Tuning an antibody against the chaperone SpaK

Our target is SpaK, a type III secretion system chaperone from Pseudomonas. Its site combines a helical surface carrying acidic side chains with a neighbouring strand and loop, which offer methionines and exposed backbone.

Here is the target sequence: MGHLDIAGLLREALLYSGCTDKQLGHFDSHSTIEMQMKDLPDINVGSVDGEVWVWAAVMELGPLHLNHCAVDLLQFLLQGSPWSRSGQLHLCQVEGHLELRLMSNEQALSDAQNFAQALDAFVAAMEELLGILRR

And here is our starting antibody Fv: VH: EVQLVQSGAEVKKPGSSVKVSCKASGGDFSDRRISWVRQAPGQGLEWMGAILILFGAANYAQKFQGRVTITADESTSTAYMELSSLRSEDTAVYYCARNHSGYSVLDYWGQGTLVTVSS VL: NFMLTQPHSVSESPGKTVTISCTRSSGNIGENFVQWYQQRPGSAPTTVIYENNQRPSGVPDRFSGSIDSSSNSASLTISGLKTEDEADYYCQSSDYTLRIIVFGGGTKLTVL

The two are predicted to dock like this:
Amino acid sequence: MGHLDIAGLLREALLYSGCTDKQLGHFDSHSTIEMQMKDLPDINVGSVDGEVWVWAAVMELGPLHLNHCAVDLLQFLLQGSPWSRSGQLHLCQVEGHLELRLMSNEQALSDAQNFAQALDAFVAAMEELLGILRR
Amino acid sequence: EVQLVQSGAEVKKPGSSVKVSCKASGGDFSDRRISWVRQAPGQGLEWMGAILILFGAANYAQKFQGRVTITADESTSTAYMELSSLRSEDTAVYYCARNHSGYSVLDYWGQGTLVTVSS
Amino acid sequence: NFMLTQPHSVSESPGKTVTISCTRSSGNIGENFVQWYQQRPGSAPTTVIYENNQRPSGVPDRFSGSIDSSSNSASLTISGLKTEDEADYYCQSSDYTLRIIVFGGGTKLTVL
């Protein structure tokens, strides 16, 4: 997979919806795009070492979260993702926040319609994760 | 307050198509999904599909794959459902509803649109 | 895909308690939230329970929801039954990975 025009792919995915440039938020000069969300954490799309990632800092992880929801979090991860190169979504702790990450596979990046579907799946997973963390 | 207002009732012939609109007001729906649910007379609720407005990403129930097209216009906060190759079995009330989050609860419902398919 | 099975109808007298079951055919019912909707004739459905056991504002506390993992089912319980509770009731669940929503077949509640 050569250099992918991530901004072009994302813009084409949004064109069908009638979305304006306001929804895209910020363009990073080095291929990170931040999509500003109203009721959800902002979503980032960017390239790292030739892989296209989608990620969001979902919630600040308190000391009791893992004690209370570890089983639910494991079950969440075990569901996997058909859009992920690894077959699963990733949870990482970054500076006190739990981050949800998708490393996009070839199907997700094959065209704008598939990328829109991958983004829909990522948003759905993020919403499920927020539900688990707020229990 | 969130409101979903649907287009009016339609009478259609078999083999034709119908396009029902659903205008959302009272909030920003760009990061929300709108589902379409139908109910034939005397029958239960049947989920047809949903669209995430921001990305124009529609997902369909398998039964309707190939016959239904769900679209949205973010600038007018309007979702559309088009059902093609209509049959008498497609006579139903068609509802739009907002997904509260993900593919979970449908928290606000439109008033419903009766589509009658008759010769 | 999975199915949600509800009894076709239930009836009970005012003041009594009724329970409506919703059984999931495959997959674990506990892995996805269950919602319950009430529908009166001629009206759109309205939510009475979401996320297994939560009540929206304005829904009386005599409506309750529960999950039974051993029978792979959800239940809507209505206590202190009133004639105004006469309606059709639908359970709903999802598969978040497949991104689908599934409704139960519906239960007609008659209050006699």
């Amino acid at each position: 997979m050569g250099h992918l025009d991530i901004a072009g792919l994302l813009r084409e995915a949004l064109l069908y919806s009638g979305c304006t440039d306001k929804q895209l938020g910020h363009f990073d000069s080095h291929s990170t795009i931040e999509m500003q969300m109203k009721d959800l954490p902002d979503i980032n799309v960017g390239s790292v070492d030739g892989e296209v990632w989608v990620w969001a800092a979902v919630m600040e992880l308190g000391p009791l979260h893992l004690n209370h929801c570890a089983v639910d979090l494991l079950q969440f991860l075990l569901q996997g993702s058909p859009w992920s190169r690894s077959g699963q979504l990733h949870l990482c702790q970054v500076e006190g926040h739990l981050e949800l990450r998708l490393m996009s596979n070839e199907q997700a990046l094959s065209d704008a319609q598939n990328f829109a579907q991958a983004l829909d799946a990522f948003v759905a997973a993020m919403e499920e994760l927020l539900g688990i963390l707020r229990r | 307050e969130v409101q979903l207002v649907q287009s009016g009732a339609e009478v259609k012939k078999p083999g034709s198509s119908v396009k029902v609109s659903c205008k959302a007001s009272g909030g920003d729906f760009s990061d929300r999904r709108i589902s379409w649910v139908r109910q034939a007379p005397g029958q239960g609720l049947e989920w047809m599909g949903a669209i995430l407005i921001l990305f124009g990403a529609a997902n369909y129930a398998q039964k309707f794959q190939g016959r239904v097209t769900i679209t949205a216009d973010e600038s007018t906060s309007t979702a559309y459902m088009e059902l093609s190759s209509l049959r008498s079995e497609d006579t139903a009330v068609y509802y739009c509803a907002r997904n509260h989050s993900g593919y979970s609860v449908l928290d606000y419902w439109g008033q419903g649109t009766l589509v009658t398919v008759s010769s | 895909n999975f199915m949600l099975t509800q009894p076709h109808s239930v009836s009970e007298s005012p003041g009594k308690t009724v329970t409506i079951s919703c059984t999931r055919s495959s997959g674990n019912i506990g892995e996805n939230f269950v919602q319950w909707y009430q529908q009166r004739p001629g009206s759109a459905p309205t939510t009475v329970i979401y996320e297994n056991n939560q009540r929206p504002s304005g829904v009386p506390d005599r409506f309750s929801g529960s999950i039974d993992s051993s029978s792979n089912s959800a239940s809507l319980t209505i206590s202190g039954l009133k004639t105004e509770d006469e309606a059709d009731y639908y359970c709903q669940s999802s598969d978040y990975t497949l991104r689908i929503i599934v409704f139960g077949g519906g239960t007609k509640l008659t209050v006699l």

Residues are numbered sequentially along each chain, rather than by an antibody convention. All the structures and binding outcomes are computed, not measured. Each trial mutates the best design so far, which we call the parent.

We begin with heavy-chain A58->P, where alanine's backbone hydrogen-bonds to target Q117. Compared with the parent, this is predicted to roughly preserve affinity, so we keep alanine. Proline makes the same bond, which probably depends little on the side chain.

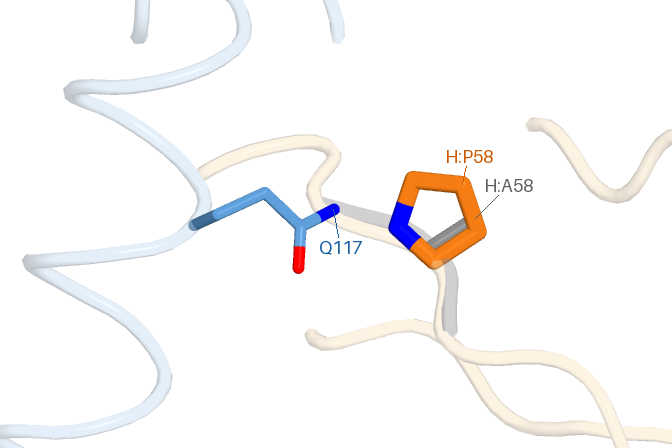
Heavy-chain A58->P beside target Q117, with the old side chain gray, the new one orange and the target blue. Here and below, any dashes link polar atoms that lie close in one sampled model; the discussion ignores those that don't recur across predictions.

Trial 2 combines heavy-chain S30->K and R33->S with light-chain Y96->K. S30 grazes target Q23, R33 forms salt bridges with target D120 and E127, and Y96 rests on target E128. Here the mutations sharply lower predicted binding. No reliable pose emerges, though losing arginine's charge pairing is a plausible cause.

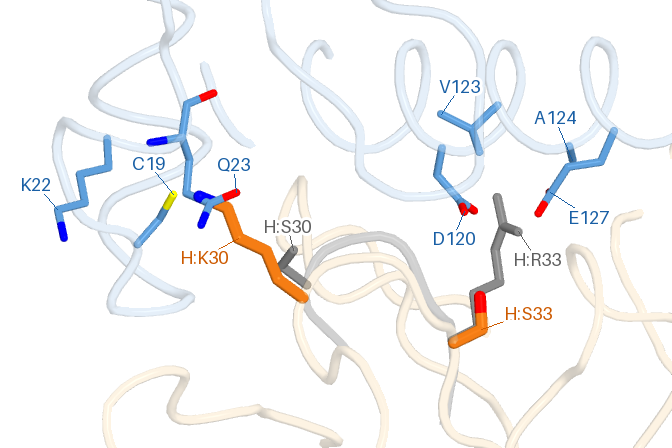
Heavy-chain R33->S and S30->K, overlaid on the parent's pose near target Q23, D120 and E127.

Trial 3 is heavy-chain L54->H. The leucine touches target L14, C19, Q23 and M37, and its backbone bonds to target S17. The computed outcome is positive for binding, and this becomes the parent. Histidine keeps the M37 contact and hydrogen-bonds to the backbone of target Q36, perhaps satisfying an exposed strand edge.

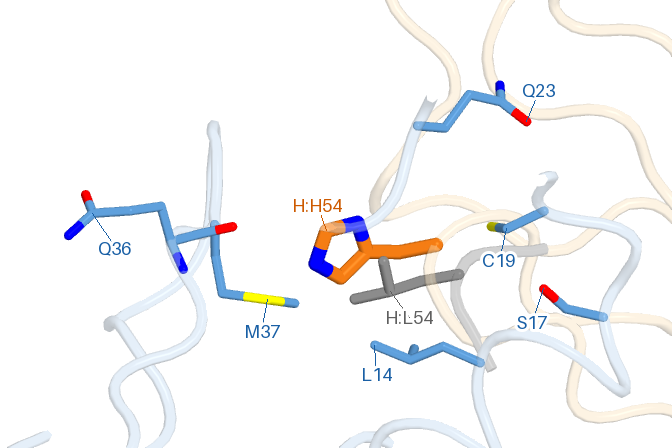
Heavy-chain L54->H among target L14, Q23, Q36 and M37.

Next come heavy-chain D28->E, D31->I and R32->K. D28 pairs with target K38, D31 hydrogen-bonds to the backbone of target K38, D39 and L40, and R32 has no stable partner. With these mutations, the binder is expected to grip far worse. Its placement is uncertain, but isoleucine's side chain cannot make aspartate's hydrogen bonds, which may matter.

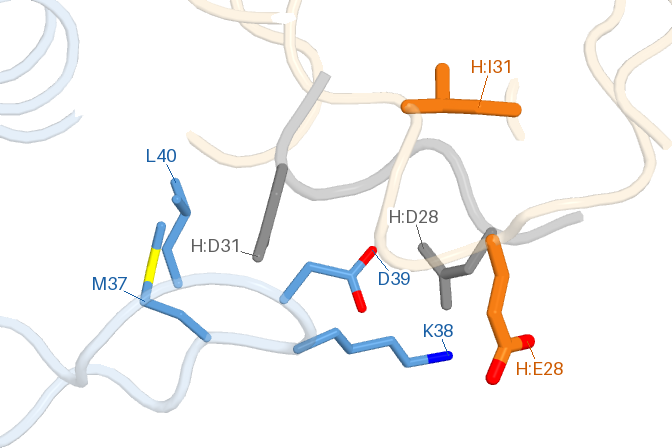
Heavy-chain D31->I and D28->E, overlaid on the parent's pose beside target M37 through L40.

Trial 5 makes heavy-chain R32->D, A57->I and S101->L. R32 lacks a lasting contact, A57 touches target A116, and S101 touches target E127. This set is predicted to enhance affinity, and we carry it forward. I57 spans target S17, A116 and D120, while D32 stays unengaged and L101 only skims the surface. Fuller packing by the larger isoleucine could explain the gain, although new contacts also appear at target Q79 and E128, and no mutation is tested alone.

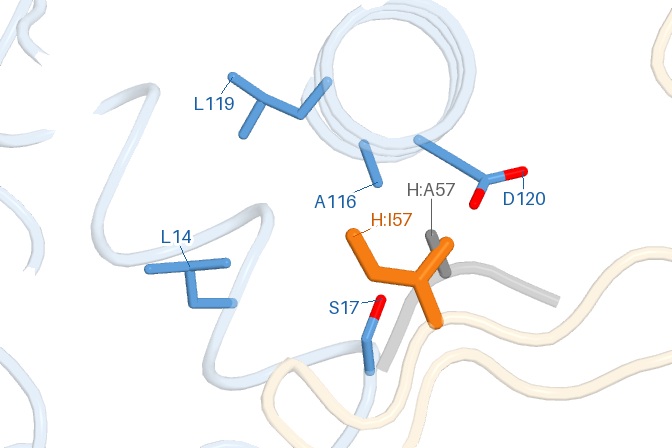
Heavy-chain A57->I beside target S17, A116 and D120.

Now take heavy-chain D31->N and S104->P with light-chain E31->S. D31 holds the target's K38 loop, S104 hydrogen-bonds to target E128, and E31 contacts target Q79. Here modelled binding falls steeply. Light-chain S31 keeps its contacts, but heavy-chain N31 and P104 lose their hydrogen bonds, as do nearby G102 and Y103. Proline's rigid ring may distort CDR-H3, the third heavy-chain binding loop.

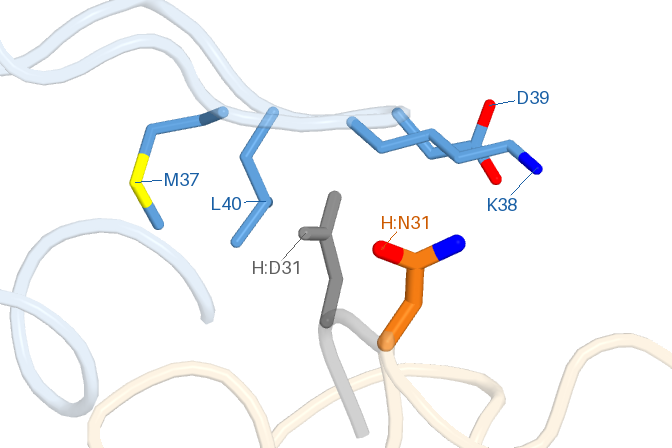
Heavy-chain D31->N beside target M37, K38, D39 and L40.

Trial 7 joins heavy-chain Y103->H to light-chain N32->I and Y96->F. Y103 hydrogen-bonds to target D120, while N32 and Y96 both bond to target Q79. The computed outcome is strongly negative for binding, with no dependable pose. Removing both tyrosine hydroxyls and an amide probably costs polar contacts that the new side chains cannot replace.

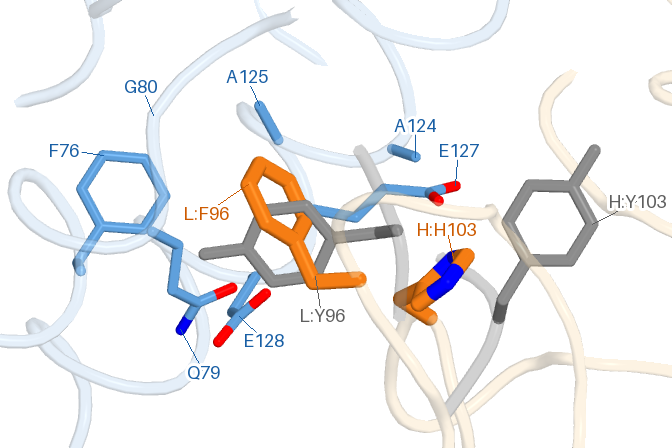
Light-chain Y96->F and heavy-chain Y103->H near target F76, Q79, A124 and E128.

Trial 8 tries heavy-chain D31->N and I57->T with light-chain T97->S. D31 bonds to the target's K38 loop, I57 lies against target S17, A116 and D120, and T97 brushes target Q79, G80 and P82. This binder is predicted to grip worse. It adopts a different pose, with N31 at target H3, L4 and D5, and T57 and S97 disengaged. A weaker hold on the loop may permit that move.

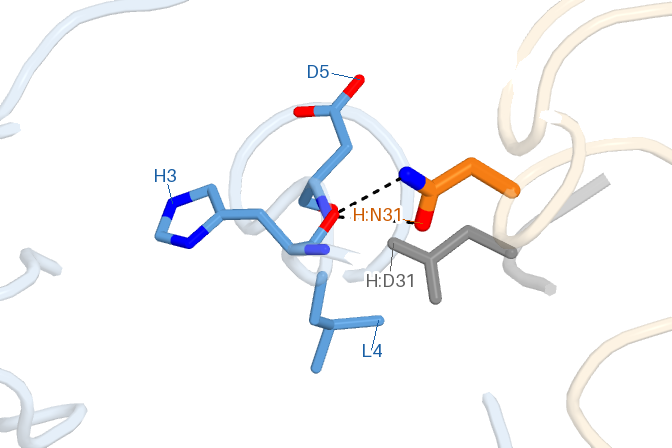
Heavy-chain D31->N near target H3, L4 and D5, with the parent overlaid on the new pose.

Trial 9 groups heavy-chain D31->N and H54->I with light-chain E31->S. D31 holds that same loop, H54 contacts target Q23, Q36 and M37, and E31 meets target Q79. The combination is predicted to leave affinity about the same, so the parent stays. N31 retains a bond to target K38, I54 rests on target M37, and S31 still meets Q79. This casts suspicion on the proline in trial 6, unless I54 is compensating here.

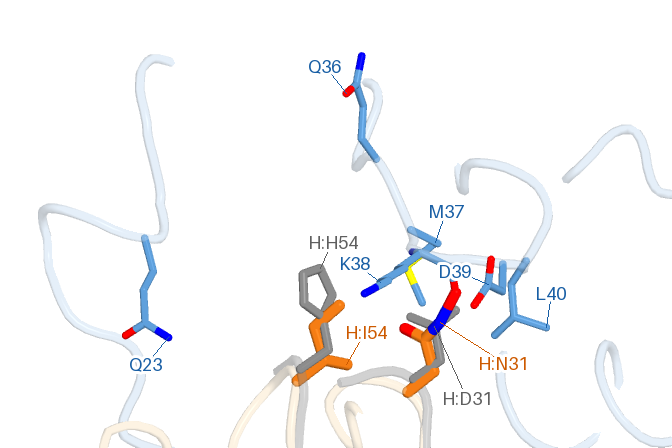
Heavy-chain D31->N and H54->I beside target Q23 and Q36 through L40.

Consider next heavy-chain R33->F and Y103->K with light-chain T97->V. R33 bridges target D120 and E127, Y103 contacts target D120 and A124, and T97 is peripheral. Here predicted binding drops greatly, and no clear pose results. Phenylalanine cannot form salt bridges, and a lysine nearby apparently does not make up for that.

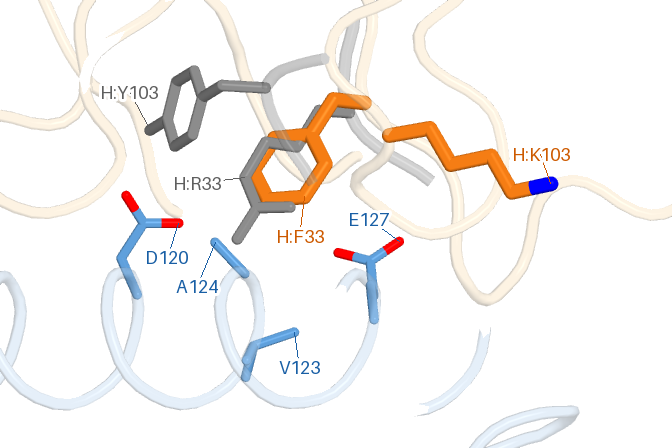
Heavy-chain R33->F and Y103->K, overlaid on the parent's pose near target D120, A124 and E127.

Trial 11 brings heavy-chain L52->I and I57->T with light-chain F33->K. L52 touches target V123, I57 covers target S17, A116 and D120, and F33 leans on target R135. The computed result is heavily negative for binding. I52 keeps its contact and T57 hydrogen-bonds to S17. K33 pairs with target D72 but sits near the positive R135, so repulsion and lost aromatic packing may contribute.

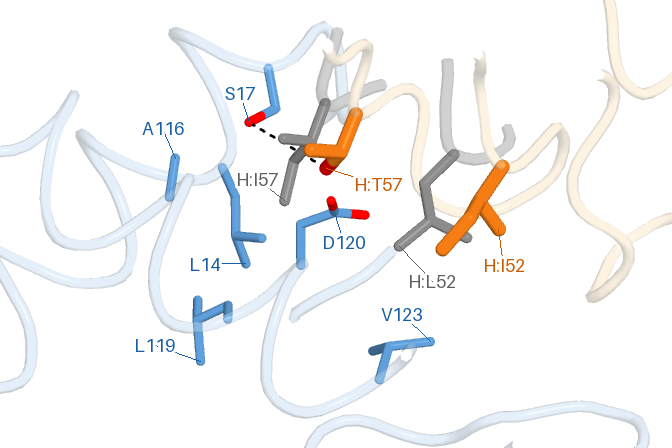
Heavy-chain I57->T and L52->I near target S17, A116, D120 and V123.

In trial 12 we have heavy-chain H54->I and I57->T with light-chain T97->S. H54 meets target Q23, Q36 and M37, I57 sits against target S17, A116 and D120, and T97 grazes the target around Q79. The modelled grip is about the same, and the parent stands. The pose shifts, with I54 still on M37 and T57 hydrogen-bonding to D120. So threonine seems tolerable at heavy-chain 57, at least in this company.

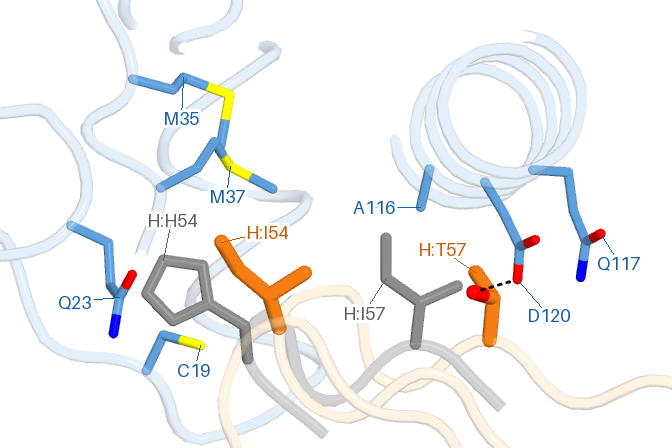
Heavy-chain H54->I and I57->T near target M37, A116, Q117 and D120.

Trial 13 makes heavy-chain G102->N and Y103->L with light-chain Y96->A. G102's backbone bonds to target E127, Y103 bonds to target D120, and Y96 nestles among target F76, Q79, A125 and E128. These mutations are predicted to reduce affinity greatly. Without a trustworthy pose, we can only suspect the missing aromatic rings, or crowding where glycine was.

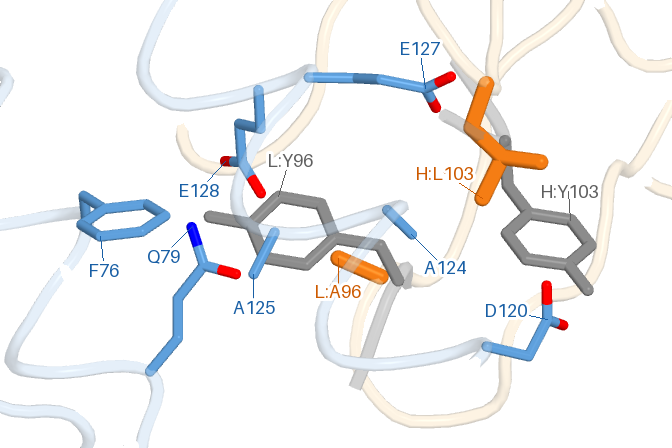
Light-chain Y96->A and heavy-chain Y103->L near target F76, Q79, D120 and E128.

Then we have heavy-chain S30->R and R33->K with light-chain R99->E. S30 brushes target K38, both arginines form salt bridges with target D120, and R33 also reaches target E127. Here computed binding is far lower, and the pose is unresolved. Glutamate probably repels D120, and lysine may not span two acids as arginine's broad tip does.

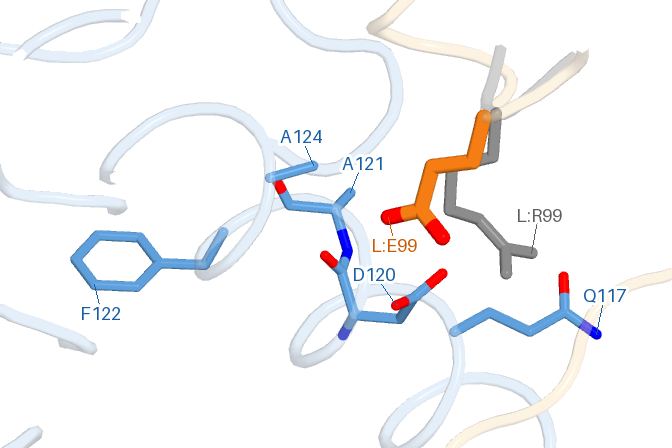
Light-chain R99->E, overlaid on the parent's pose near target Q117, D120 and A121.

Trial 15 combines heavy-chain D31->N and H54->I with light-chain I101->T. D31 and H54 hold the target stretch from Q36 to L40, while I101 has no consistent contact. The computed outcome is negative for binding. The pose shifts, taking N31 and I54 to target L4, and T101 remains unengaged. The contacts do not explain why this departs from trial 9.

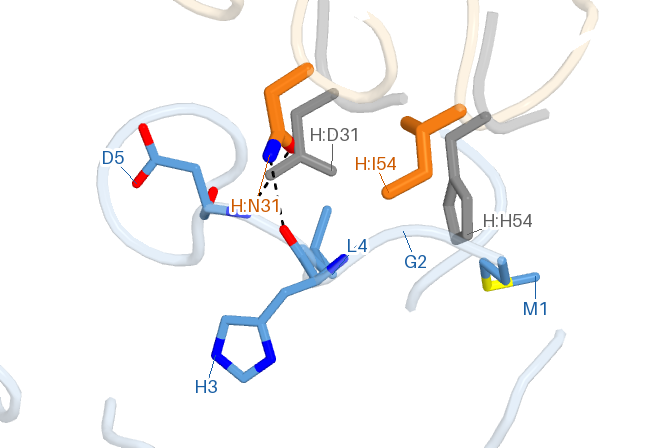
Heavy-chain D31->N and H54->I near target H3, L4 and D5, with the parent overlaid on the new pose.

Trial 16 is heavy-chain D31->W alone, replacing the aspartate that bonds to the backbone of target K38, D39 and L40. With it, the binder is expected to grip far worse. Tryptophan ends up against target L4 in a different pose. The loop seems to suit a small hydrogen-bond acceptor, even a negative one beside target D39.

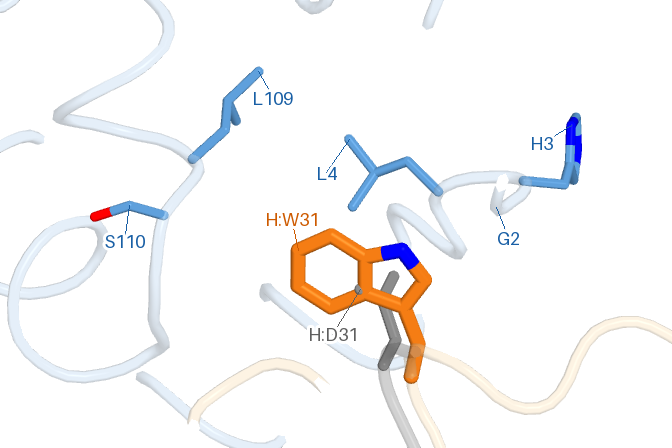
Heavy-chain D31->W near target H3, L4 and L109, with the parent overlaid on the new pose.

Trial 17 takes heavy-chain H54->I and L101->S with light-chain R99->G. H54 contacts target Q23, Q36 and M37, L101 skims the target around E127, and R99 bonds to target Q117 and D120. The set is predicted to enhance affinity, and it becomes the parent. I54 keeps the M37 contact, while S101 and G99 hardly reach the target. Heavy-chain N59 now hydrogen-bonds to target D120, and the backbone of light-chain T97 to target W83. Removing arginine's bulk may let these neighbours settle, but we cannot credit any one mutation.

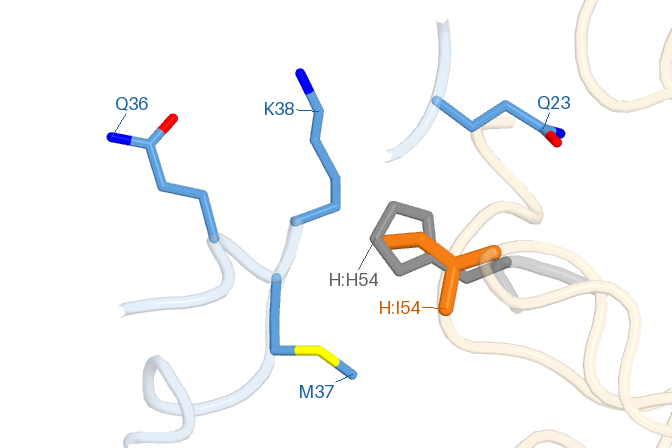
Heavy-chain H54->I beside target Q23, Q36, M37 and K38.

That design is the best of the series, predicted to bind far better than the start. Its net mutations are heavy-chain R32->D, L54->I and A57->I, and light-chain R99->G.

Here is its sequence: VH: EVQLVQSGAEVKKPGSSVKVSCKASGGDFSDDRISWVRQAPGQGLEWMGAILIIFGIANYAQKFQGRVTITADESTSTAYMELSSLRSEDTAVYYCARNHSGYSVLDYWGQGTLVTVSS VL: NFMLTQPHSVSESPGKTVTISCTRSSGNIGENFVQWYQQRPGSAPTTVIYENNQRPSGVPDRFSGSIDSSSNSASLTISGLKTEDEADYYCQSSDYTLGIIVFGGGTKLTVL

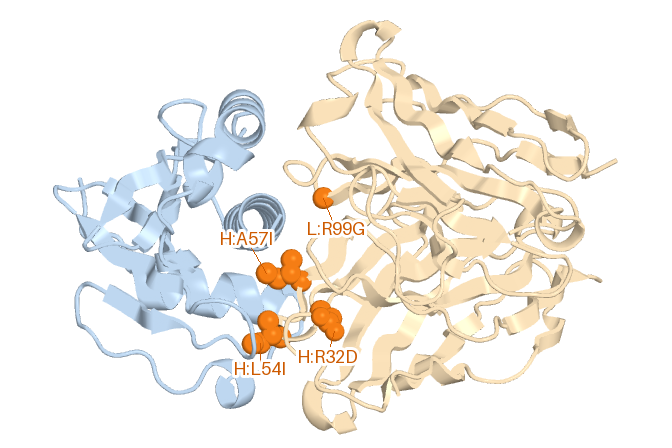
The whole final complex, with the target pale blue, the binder pale orange and side chains that differ from the start as orange spheres.

So what does SpaK want? Along its acidic helix, the predictions favor heavy-chain R33 bridging target D120 and E127, with heavy-chain Y103 and light-chain Y96 supplying rings for packing and hydrogen bonds to target D120 and Q79, respectively. That evidence comes from combined mutations. At the target's K38 loop, they favor the small, backbone-bonding heavy-chain D31; asparagine there is unreliable.

The favored design also sets hydrophobic heavy-chain I54 and F55 against target M37, and heavy-chain I57 against target A116. Light-chain 99 can be as small as glycine and needs no salt bridge. The predictions argue against bulk at heavy-chain 31 and, more tentatively, against proline at heavy-chain 104, an acid facing target D120, or a lysine beside target R135.